# Fitting a nanobody to a charged helical surface

A surface crowded with charged side chains is awkward to bind. Its polar groups are comfortable in water, so a binder that covers them has to replace the hydrogen bonds they lose while finding enough nonpolar surface to pack against. This was the problem posed by the addiction module component from Nonlabens, whose largely helical site mixed acidic and basic residues with a few hydrophobic ones.

Target sequence: MKKEASIIIHQLRTAVHPEKKLMEIWRELELYEDDEKEETLADLDTKRQEFMAQGDEEFGNMLEKIITDIRIGIKPPQPKNVPKRF

Starting nanobody: QVQLQESGGGLVQPGGSLRLSCAASGFPLSAATMSWVRQAPEKGLEWVSTILSSGDPKYYKDSVKGRFTVSRDNAKNTLYLQMNSLKPEDAAQYYCARVPGGSPYHLRRSGVLRGQGTQVTVSS

Modelled complex:
Amino acid sequence: MKKEASIIIHQLRTAVHPEKKLMEIWRELELYEDDEKEETLADLDTKRQEFMAQGDEEFGNMLEKIITDIRIGIKPPQPKNVPKRF
Amino acid sequence: QVQLQESGGGLVQPGGSLRLSCAASGFPLSAATMSWVRQAPEKGLEWVSTILSSGDPKYYKDSVKGRFTVSRDNAKNTLYLQMNSLKPEDAAQYYCARVPGGSPYHLRRSGVLRGQGTQVTVSS
Repeated sequence: MKKEASIIIHQLRTAVHPEKKLMEIWRELELYEDDEKEETLADLDTKRQEFMAQGDEEFGNMLEKIITDIRIGIKPPQPKNVPKRF
Repeated sequence: QVQLQESGGGLVQPGGSLRLSCAASGFPLSAATMSWVRQAPEKGLEWVSTILSSGDPKYYKDSVKGRFTVSRDNAKNTLYLQMNSLKPEDAAQYYCARVPGGSPYHLRRSGVLRGQGTQVTVSS
């Protein structure tokens, strides 16, 4: 169930809530098999390099961070569901 | 031509320190996500640390947190790993790699650039 990197980038750039969309995409990517996950991450890294070359460093750095977090096995942040004790 | 060359390994006693270097040529480190990985004789490749192209964040395998520090000097195009409080389980061949580490599948792919490695031996 592999989503193309161009679609992922479009979703991130057009989202009303980019932070929420990023978390959704991260959680979806964590469900991929290792070879499909790496293929998608490699394609995203190619796009990251293009954005950096075009001077869009903010978006490029965001892609670098999520690609890296996934590759080293960091899990997406949990939704805020820890109950207030008071 | 794109190359990575590791150095700085050696023999130390437990609790000792070493600083590994990774000299890059043919590409700027300032554009690269870089990792340190290691391989012990009876183990596959193991991810150790990653540093993003901007220099932050830095990531560490849990067993080395607080003991190892990854850094880069872009003017020298060189990546470093400062290893303190070395333990026998840290003994390995250490490599730098121009791919974020993590998955063993990742590290074995032919497109992953890494050098020849430098040996770290920890013995009493």

All structures and outcomes here came from computer prediction, with nothing measured at the bench. Residues are numbered sequentially along each chain, without an antibody scheme.

At the start, the binder's T33 in CDR1 and S53 in CDR2 hydrogen-bonded to target E64. Its L52, Y59 and framework W47 covered the target stretch from E64 to I74, while H106 in CDR3 met target E38 and R71. A script chose the mutations, and each variant was built on the running best and compared with it.

## L52F

The binder's L52, which lay against target E64, K65 and T68, became phenylalanine. The variant scored below the starting design. The ring reached the same residues, so the contacts alone did not explain the loss.

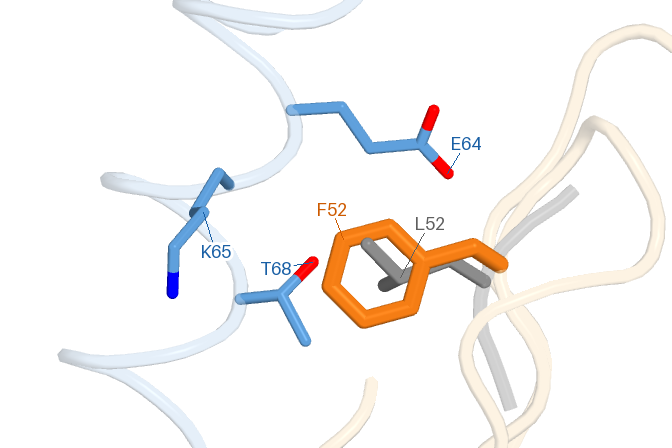
L52F beside target E64, K65 and T68, with the old side chain gray, the new one orange and target residues blue. These views use one predicted model apiece and draw its polar contacts as dashes; the text follows the consensus of the predictions, so the two can differ.

## Y59L/V99A/Y105F

Binder Y59 hydrogen-bonded to target D69 and rested on T68, I72 and I74. In CDR3, V99 grazed target R71, and Y105 grazed target D35 and E38. Replacing all three was predicted to be very harmful. No reliable pose emerged, and the damage could not be assigned to one mutation.

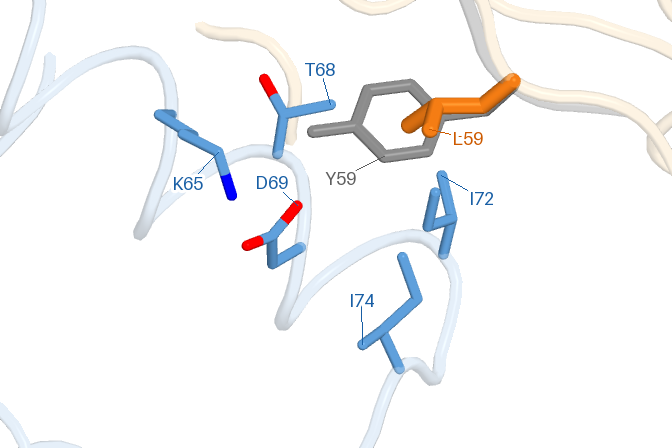
Y59L laid onto the earlier pose, with target K65, T68, D69, I72 and I74.

## V99D

Here V99, with its marginal contact to target R71, became aspartate. The modelled interaction got stronger, and this variant became the running best.

D99 sat near target D45, a pairing of like charges that would not explain a gain. Elsewhere, binder G102 formed a backbone-to-backbone hydrogen bond with target R71 and binder Y105 met target D34, although binder R109 also neared the positive R71. A better-seated CDR3 may have outweighed the repulsions.

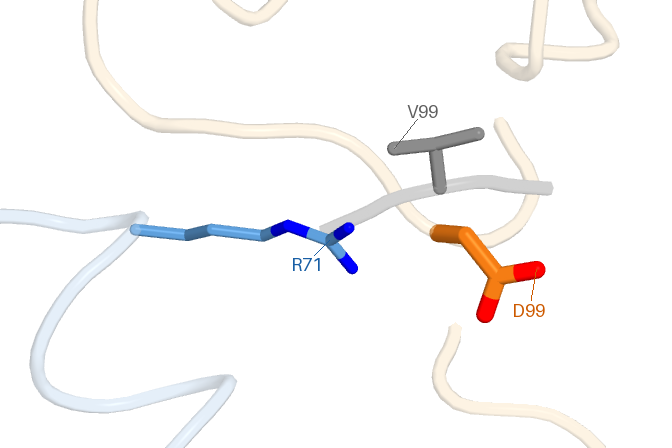
V99D with target R71.

## A32Y/G102I/R109W

Binder A32 only brushed target E64, and G102 bonded to the backbone of target R71. Binder R109 lay against target E38 and R71, forming a salt bridge with the former. Enlarging all three gave a variant that was inferior by the score.

The pose shifted, and none of the new residues held a steady contact. Binder P100, S103 and P104 picked up contacts around target R71 and I72, but binder Y105 left target D34 and E38. The added bulk may have displaced the loop.

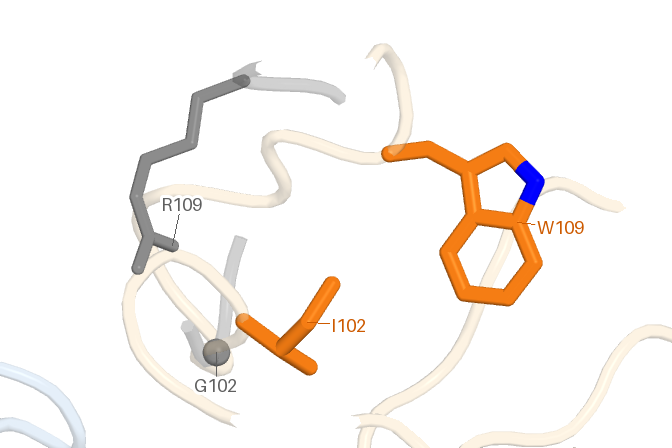
R109W and G102I, with the old binder laid onto the new pose and no target residue close enough to draw.

## G102E

Glutamate replaced the binder's G102, the backbone partner of target R71. The mutation was predicted to be harmful. E102 merely skimmed target R71 and I72, without the backbone bond, and binder R109 lost its packing against target E38. A long, charged side chain probably suited this close approach poorly.

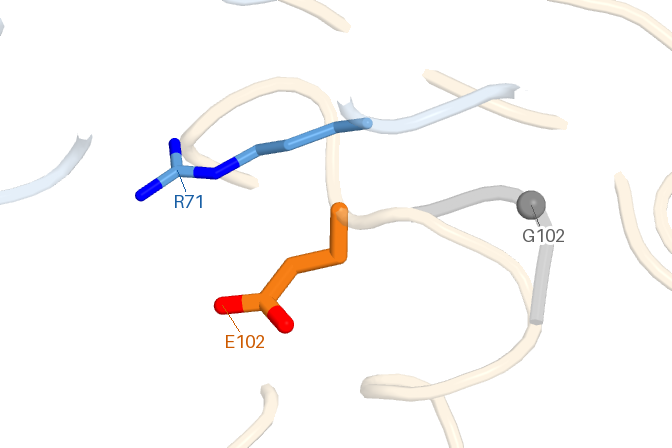
G102E near target R71, with the old binder laid onto the new pose.

## L52I

Binder L52, in contact with target E64, K65 and T68, was exchanged for its isomer isoleucine. The modelled interaction got weaker. I52 kept E64 and T68 but lost K65, suggesting that branching nearer the backbone covered this patch of helix less well.

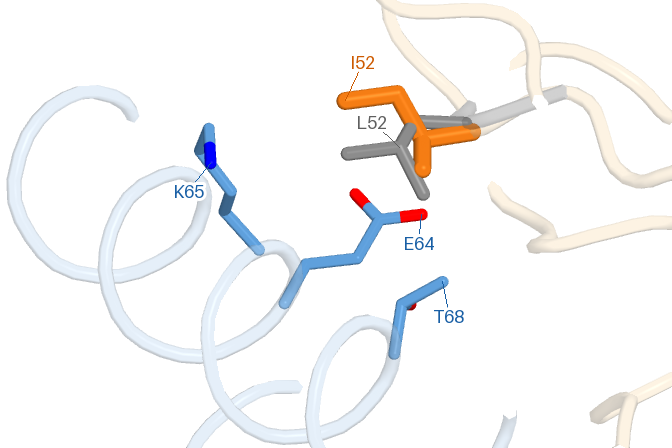
L52I with target E64, K65 and T68.

## A31Y

In CDR1, A31 made only glancing contact with target R48 before it was changed to tyrosine. The variant was superior by the score and was carried forward. The backbone of Y31 now hydrogen-bonded to R48, so the ring may have helped indirectly, by positioning the loop.

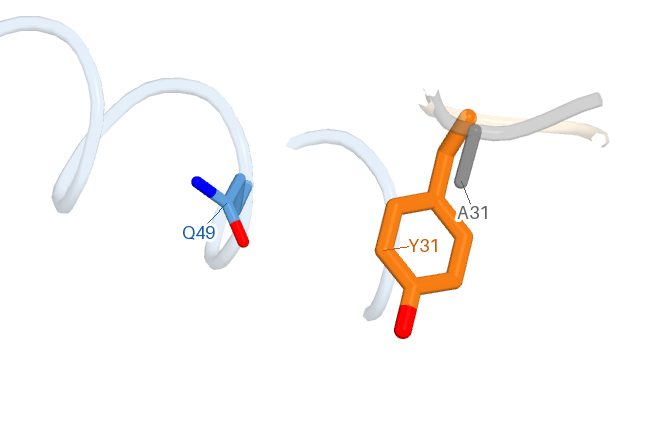
A31Y with target Q49.

## Y59A

Alanine replaced binder Y59, which had bonded to target D69 and covered T68, I72 and I74. This variant scored far below the running best and could not be placed with confidence. The lone mutation removed both a hydroxyl suited to a carboxylate and a ring suited to isoleucines, implying that Y59 was an anchor.

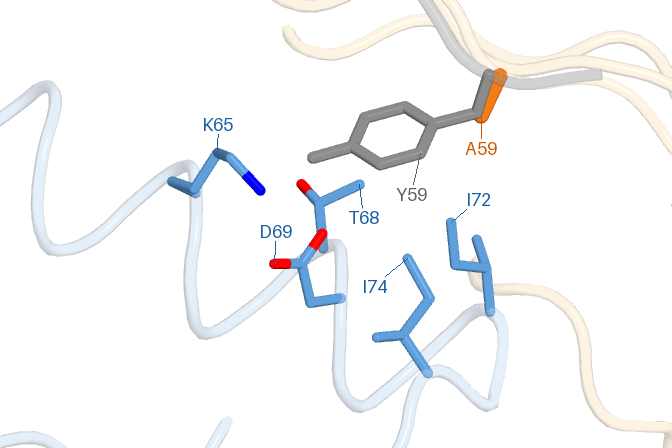
Y59A with target K65, T68, D69, I72 and I74.

## L52W/S53L/H106D

Binder L52 rested on target E64, K65 and T68, and binder S53 held E64 through both backbone and side chain. H106 in CDR3 by now lay against target R71 and bonded to its backbone. With all three mutated, the modelled interaction became much weaker.

There was no dependable pose to inspect. Crowding, a lost hydroxyl and a new negative charge near an acidic surface were all possible causes.

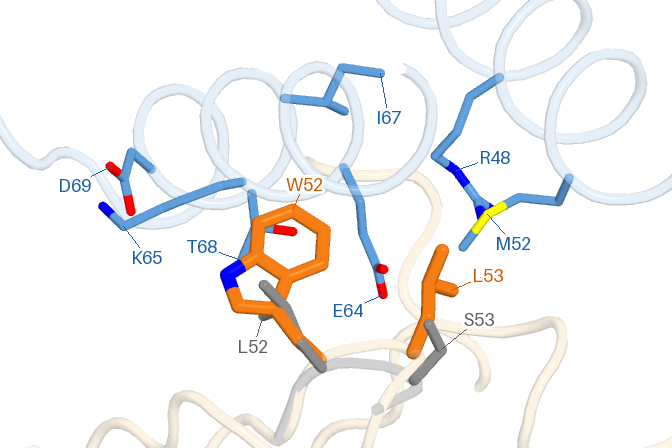
L52W and S53L laid onto the earlier pose, with target R48, M52, E64, K65, I67, T68 and D69.

## L52Y/P100Y/Y105N

These mutations changed binder L52, which touched target E64, K65 and T68; binder P100, which also touched T68; and binder Y105, which leaned on target D34 and E38. The combination was markedly inferior by the score. Its pose was too uncertain for contacts to explain why.

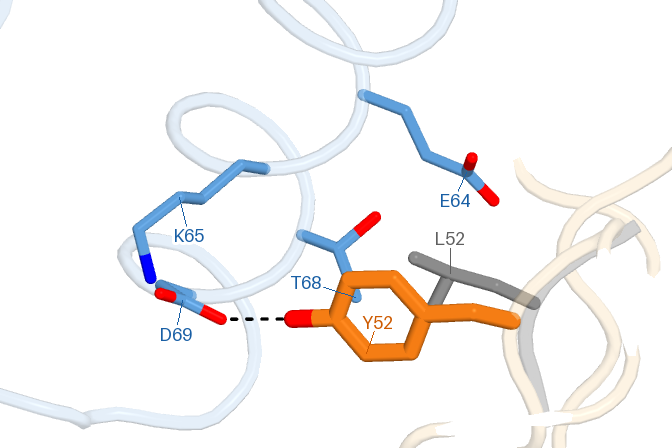
L52Y with target E64, K65, T68 and D69.

## Y31W

Binder Y31, whose backbone bonded to target R48, became tryptophan. The result scored below the running best. W31 kept the bond and added packing against target A53, so the contacts offered no clear reason for the decline. Touching more of the target did not guarantee a better prediction.

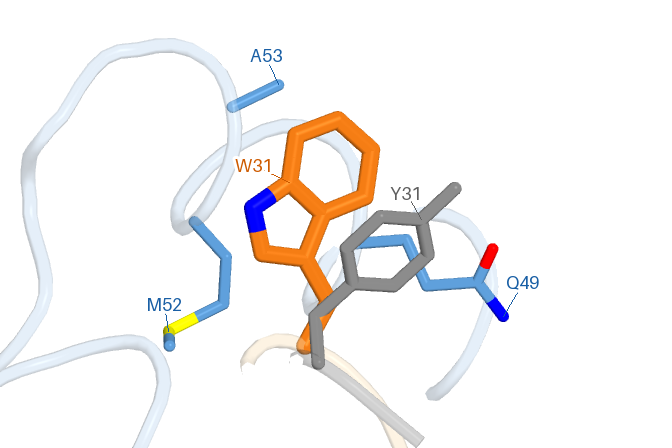
Y31W with target Q49, M52 and A53.

## Y59R/G101L/G102R

Binder Y59 engaged target T68, D69, I72 and I74, while in CDR3, G101 brushed target R71 and G102 bonded to its backbone. Mutating them together was predicted to do substantial harm.

R59 formed a salt bridge with D69 and kept both isoleucine contacts, but approached the target's positive K65. L101 found no steady partner, R102 switched to bonding and packing with target I72, and binder P100 met R71 as binder R109 left it. Repulsion or loop rearrangement may have cost more than the salt bridge returned.

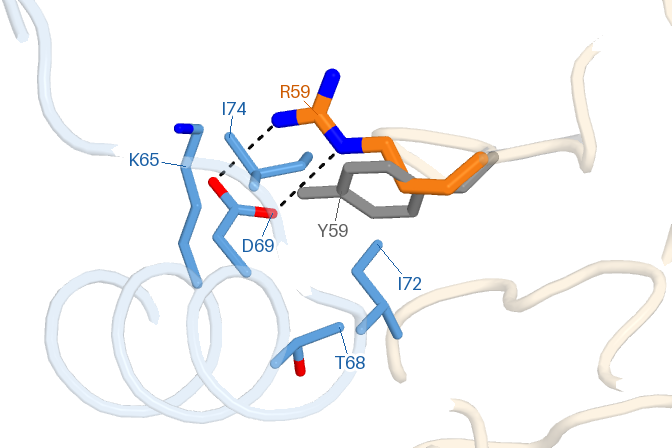
Y59R with target K65, T68, D69, I72 and I74.

## L52Y

Tyrosine was now tried alone in place of binder L52, over target E64, K65 and T68. The modelled interaction weakened sharply.

Y52 lost K65 and hydrogen-bonded to the side chain and backbone of target D69, while binder Y59 lost its own bond to D69. Binder T33 gained packing on target T68, and binder R109 lost it on target R71. The new tyrosine may have taken a partner better left to Y59.

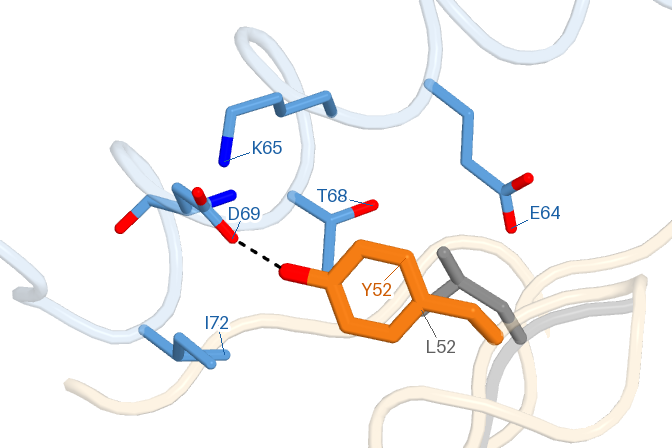
L52Y with target E64, K65, T68, D69 and I72.

## T33A

The binder's T33, a hydrogen-bond partner of target E64, was trimmed to alanine. By the score, this variant was far inferior. A33 still touched E64 and bonded to it through the backbone, while binder R109 stopped packing against target R71. The backbone bond was apparently a poor substitute for the threonine hydroxyl.

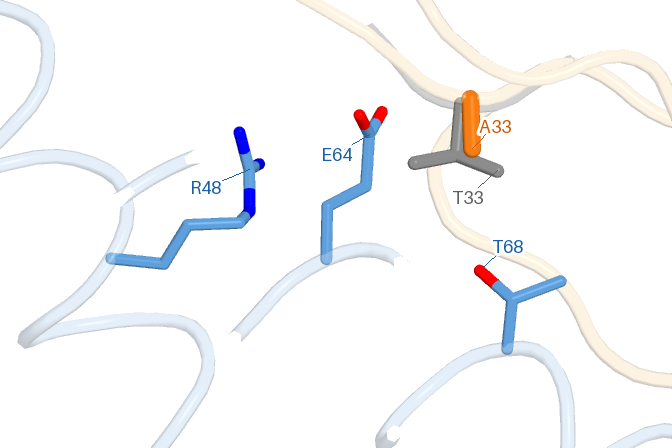
T33A with target R48, E64 and T68.

## S53D/H106N/R109N

Before mutation, binder S53 bonded to target E64, binder H106 engaged target R71, and binder R109 touched R71 and paired with target E38. The variant fell far below the running best, with no trustworthy pose. An aspartate facing E64 plausibly caused repulsion, although the CDR3 mutations could also have contributed.

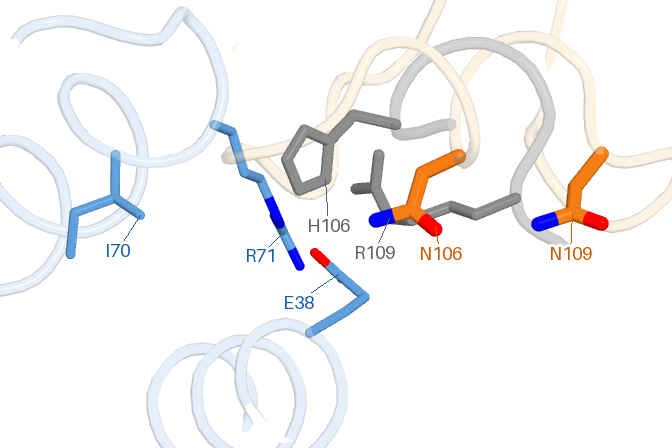
R109N and H106N laid onto the earlier pose, with target E38, I70 and R71.

## R109Y

Binder R109, which formed a salt bridge with target E38 while lying against the like-charged R71, became tyrosine. The change was predicted to be harmful. Y109 made no lasting contact, suggesting that the salt bridge and packing had been worth the nearby repulsion.

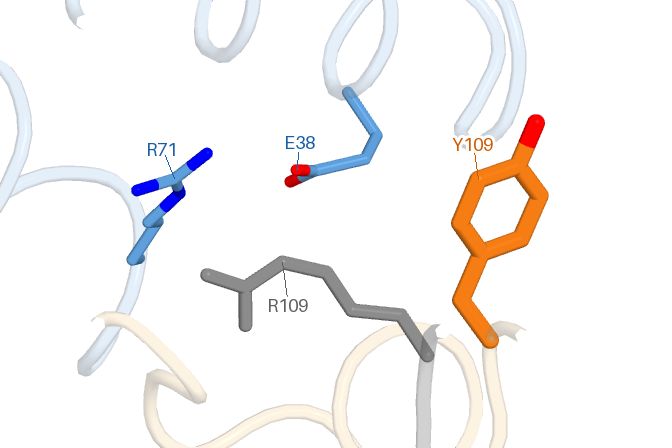
R109Y with target E38 and R71.

## L52Q

Polar glutamine took the place of binder L52 against target E64, K65 and T68. This variant scored below the running best. Q52 still touched E64 and hydrogen-bonded to T68, but no longer packed against K65 or T68. The carbon-rich parts of those side chains seemed better matched by leucine.

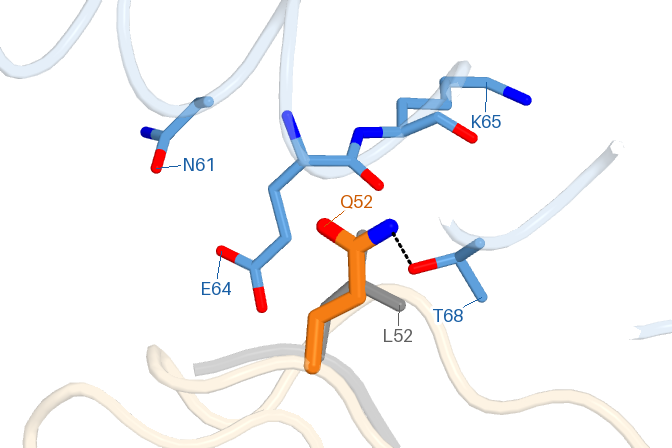
L52Q with target N61, E64, K65 and T68.

## P100A/G102S/H106W

Within CDR3, P100 rested on target T68, while G102 and H106 both bonded to the backbone of target R71, which H106 also packed against. Changing all three strengthened the modelled interaction, giving a new running best.

W106 spread across target K37, E38, L41 and R71. S102 retained the backbone bond to R71, bonded to the backbone of target I72 and packed against that residue, while A100 only grazed R71. Binder T33 gained packing on target T68 and binder Y105 bonded to the backbone of target D34, though binder R109 lost its packing on R71. The broad indole and small polar serine both looked useful, but no mutation was tested alone.

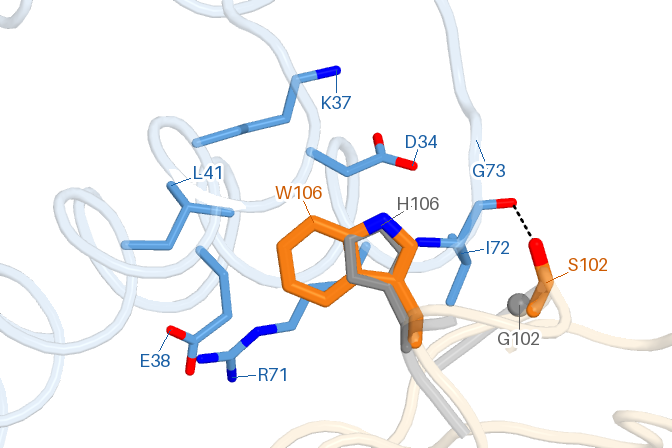
H106W and G102S with target D34, K37, E38, L41, R71, I72 and G73.

## Y31F/Y59E/R109K

At this stage binder Y31 bonded to target R48 and lay on target M52 and A53. Binder Y59 held target D69, I72 and I74, and binder R109 paired with target E38. Replacing the three was predicted to be strongly harmful.

K109 preserved the salt bridge, but F31 scarcely reached R48, and binder Y105 lost its bond to target D34. E59 still touched the isoleucines but set a negative charge beside D69, a likely contributor that this variant did not isolate.

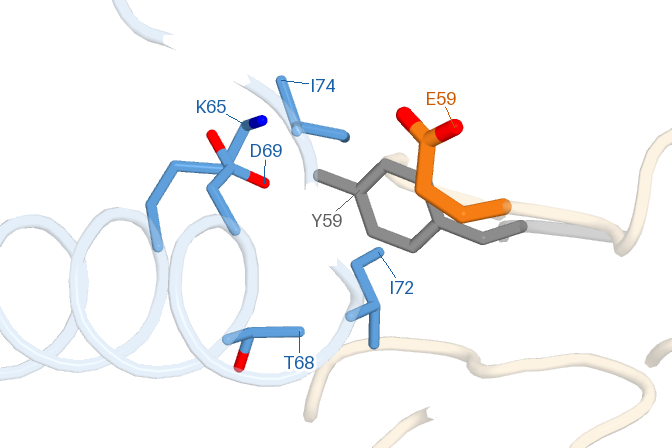
Y59E with target K65, T68, D69, I72 and I74.

## The overall best: A31Y/V99D/P100A/G102S/H106W

The best design in the series scored far above the start and had a confidently predicted interface.

Final sequence: QVQLQESGGGLVQPGGSLRLSCAASGFPLSYATMSWVRQAPEKGLEWVSTILSSGDPKYYKDSVKGRFTVSRDNAKNTLYLQMNSLKPEDAAQYYCARDAGSSPYWLRRSGVLRGQGTQVTVSS

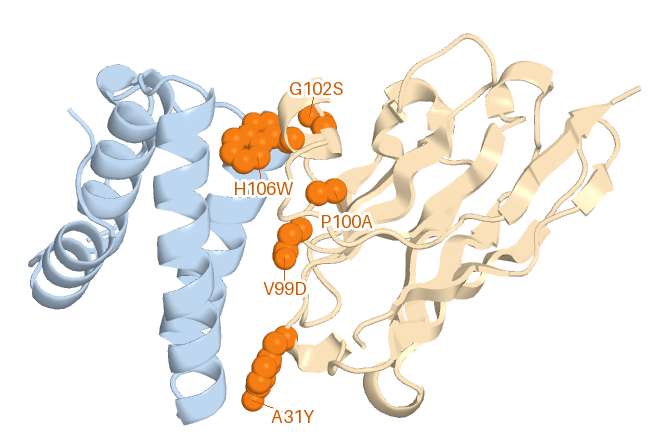
The final complex, with the target pale blue, the binder pale orange and side chains that differ from the start as orange spheres.

## What this target wants from a binder

The predictions favor a precise fit along the target stretch from E64 to I74. Small hydroxyl side chains at binder positions 33 and 53 supply hydrogen bonds to E64, with the direct evidence coming from T33A. Leucine suits binder position 52, where phenylalanine, isoleucine, glutamine and especially tyrosine scored lower. Tyrosine at 59 serves both target D69 and the nearby isoleucines, and every variant that replaced it fared far worse. Binder W47 also covers target I72 but was never varied.

In CDR3, the predictions favor aspartate over valine at 99, a small residue at 102 that preserves the backbone bond to target R71, and a positive side chain at 109 facing target E38. Aromatic residues at 105 and 106 cover the target from D34 to L41, although their separate contributions remain untested. In CDR1, tyrosine at 31 is preferred to alanine or tryptophan.

The modelled results argue against long side chains at binder position 102 and against new hydrogen bonds that take the partner of an existing anchor. More tentatively, since those mutations came in groups, they also argue against acidic residues facing target E64 or D69.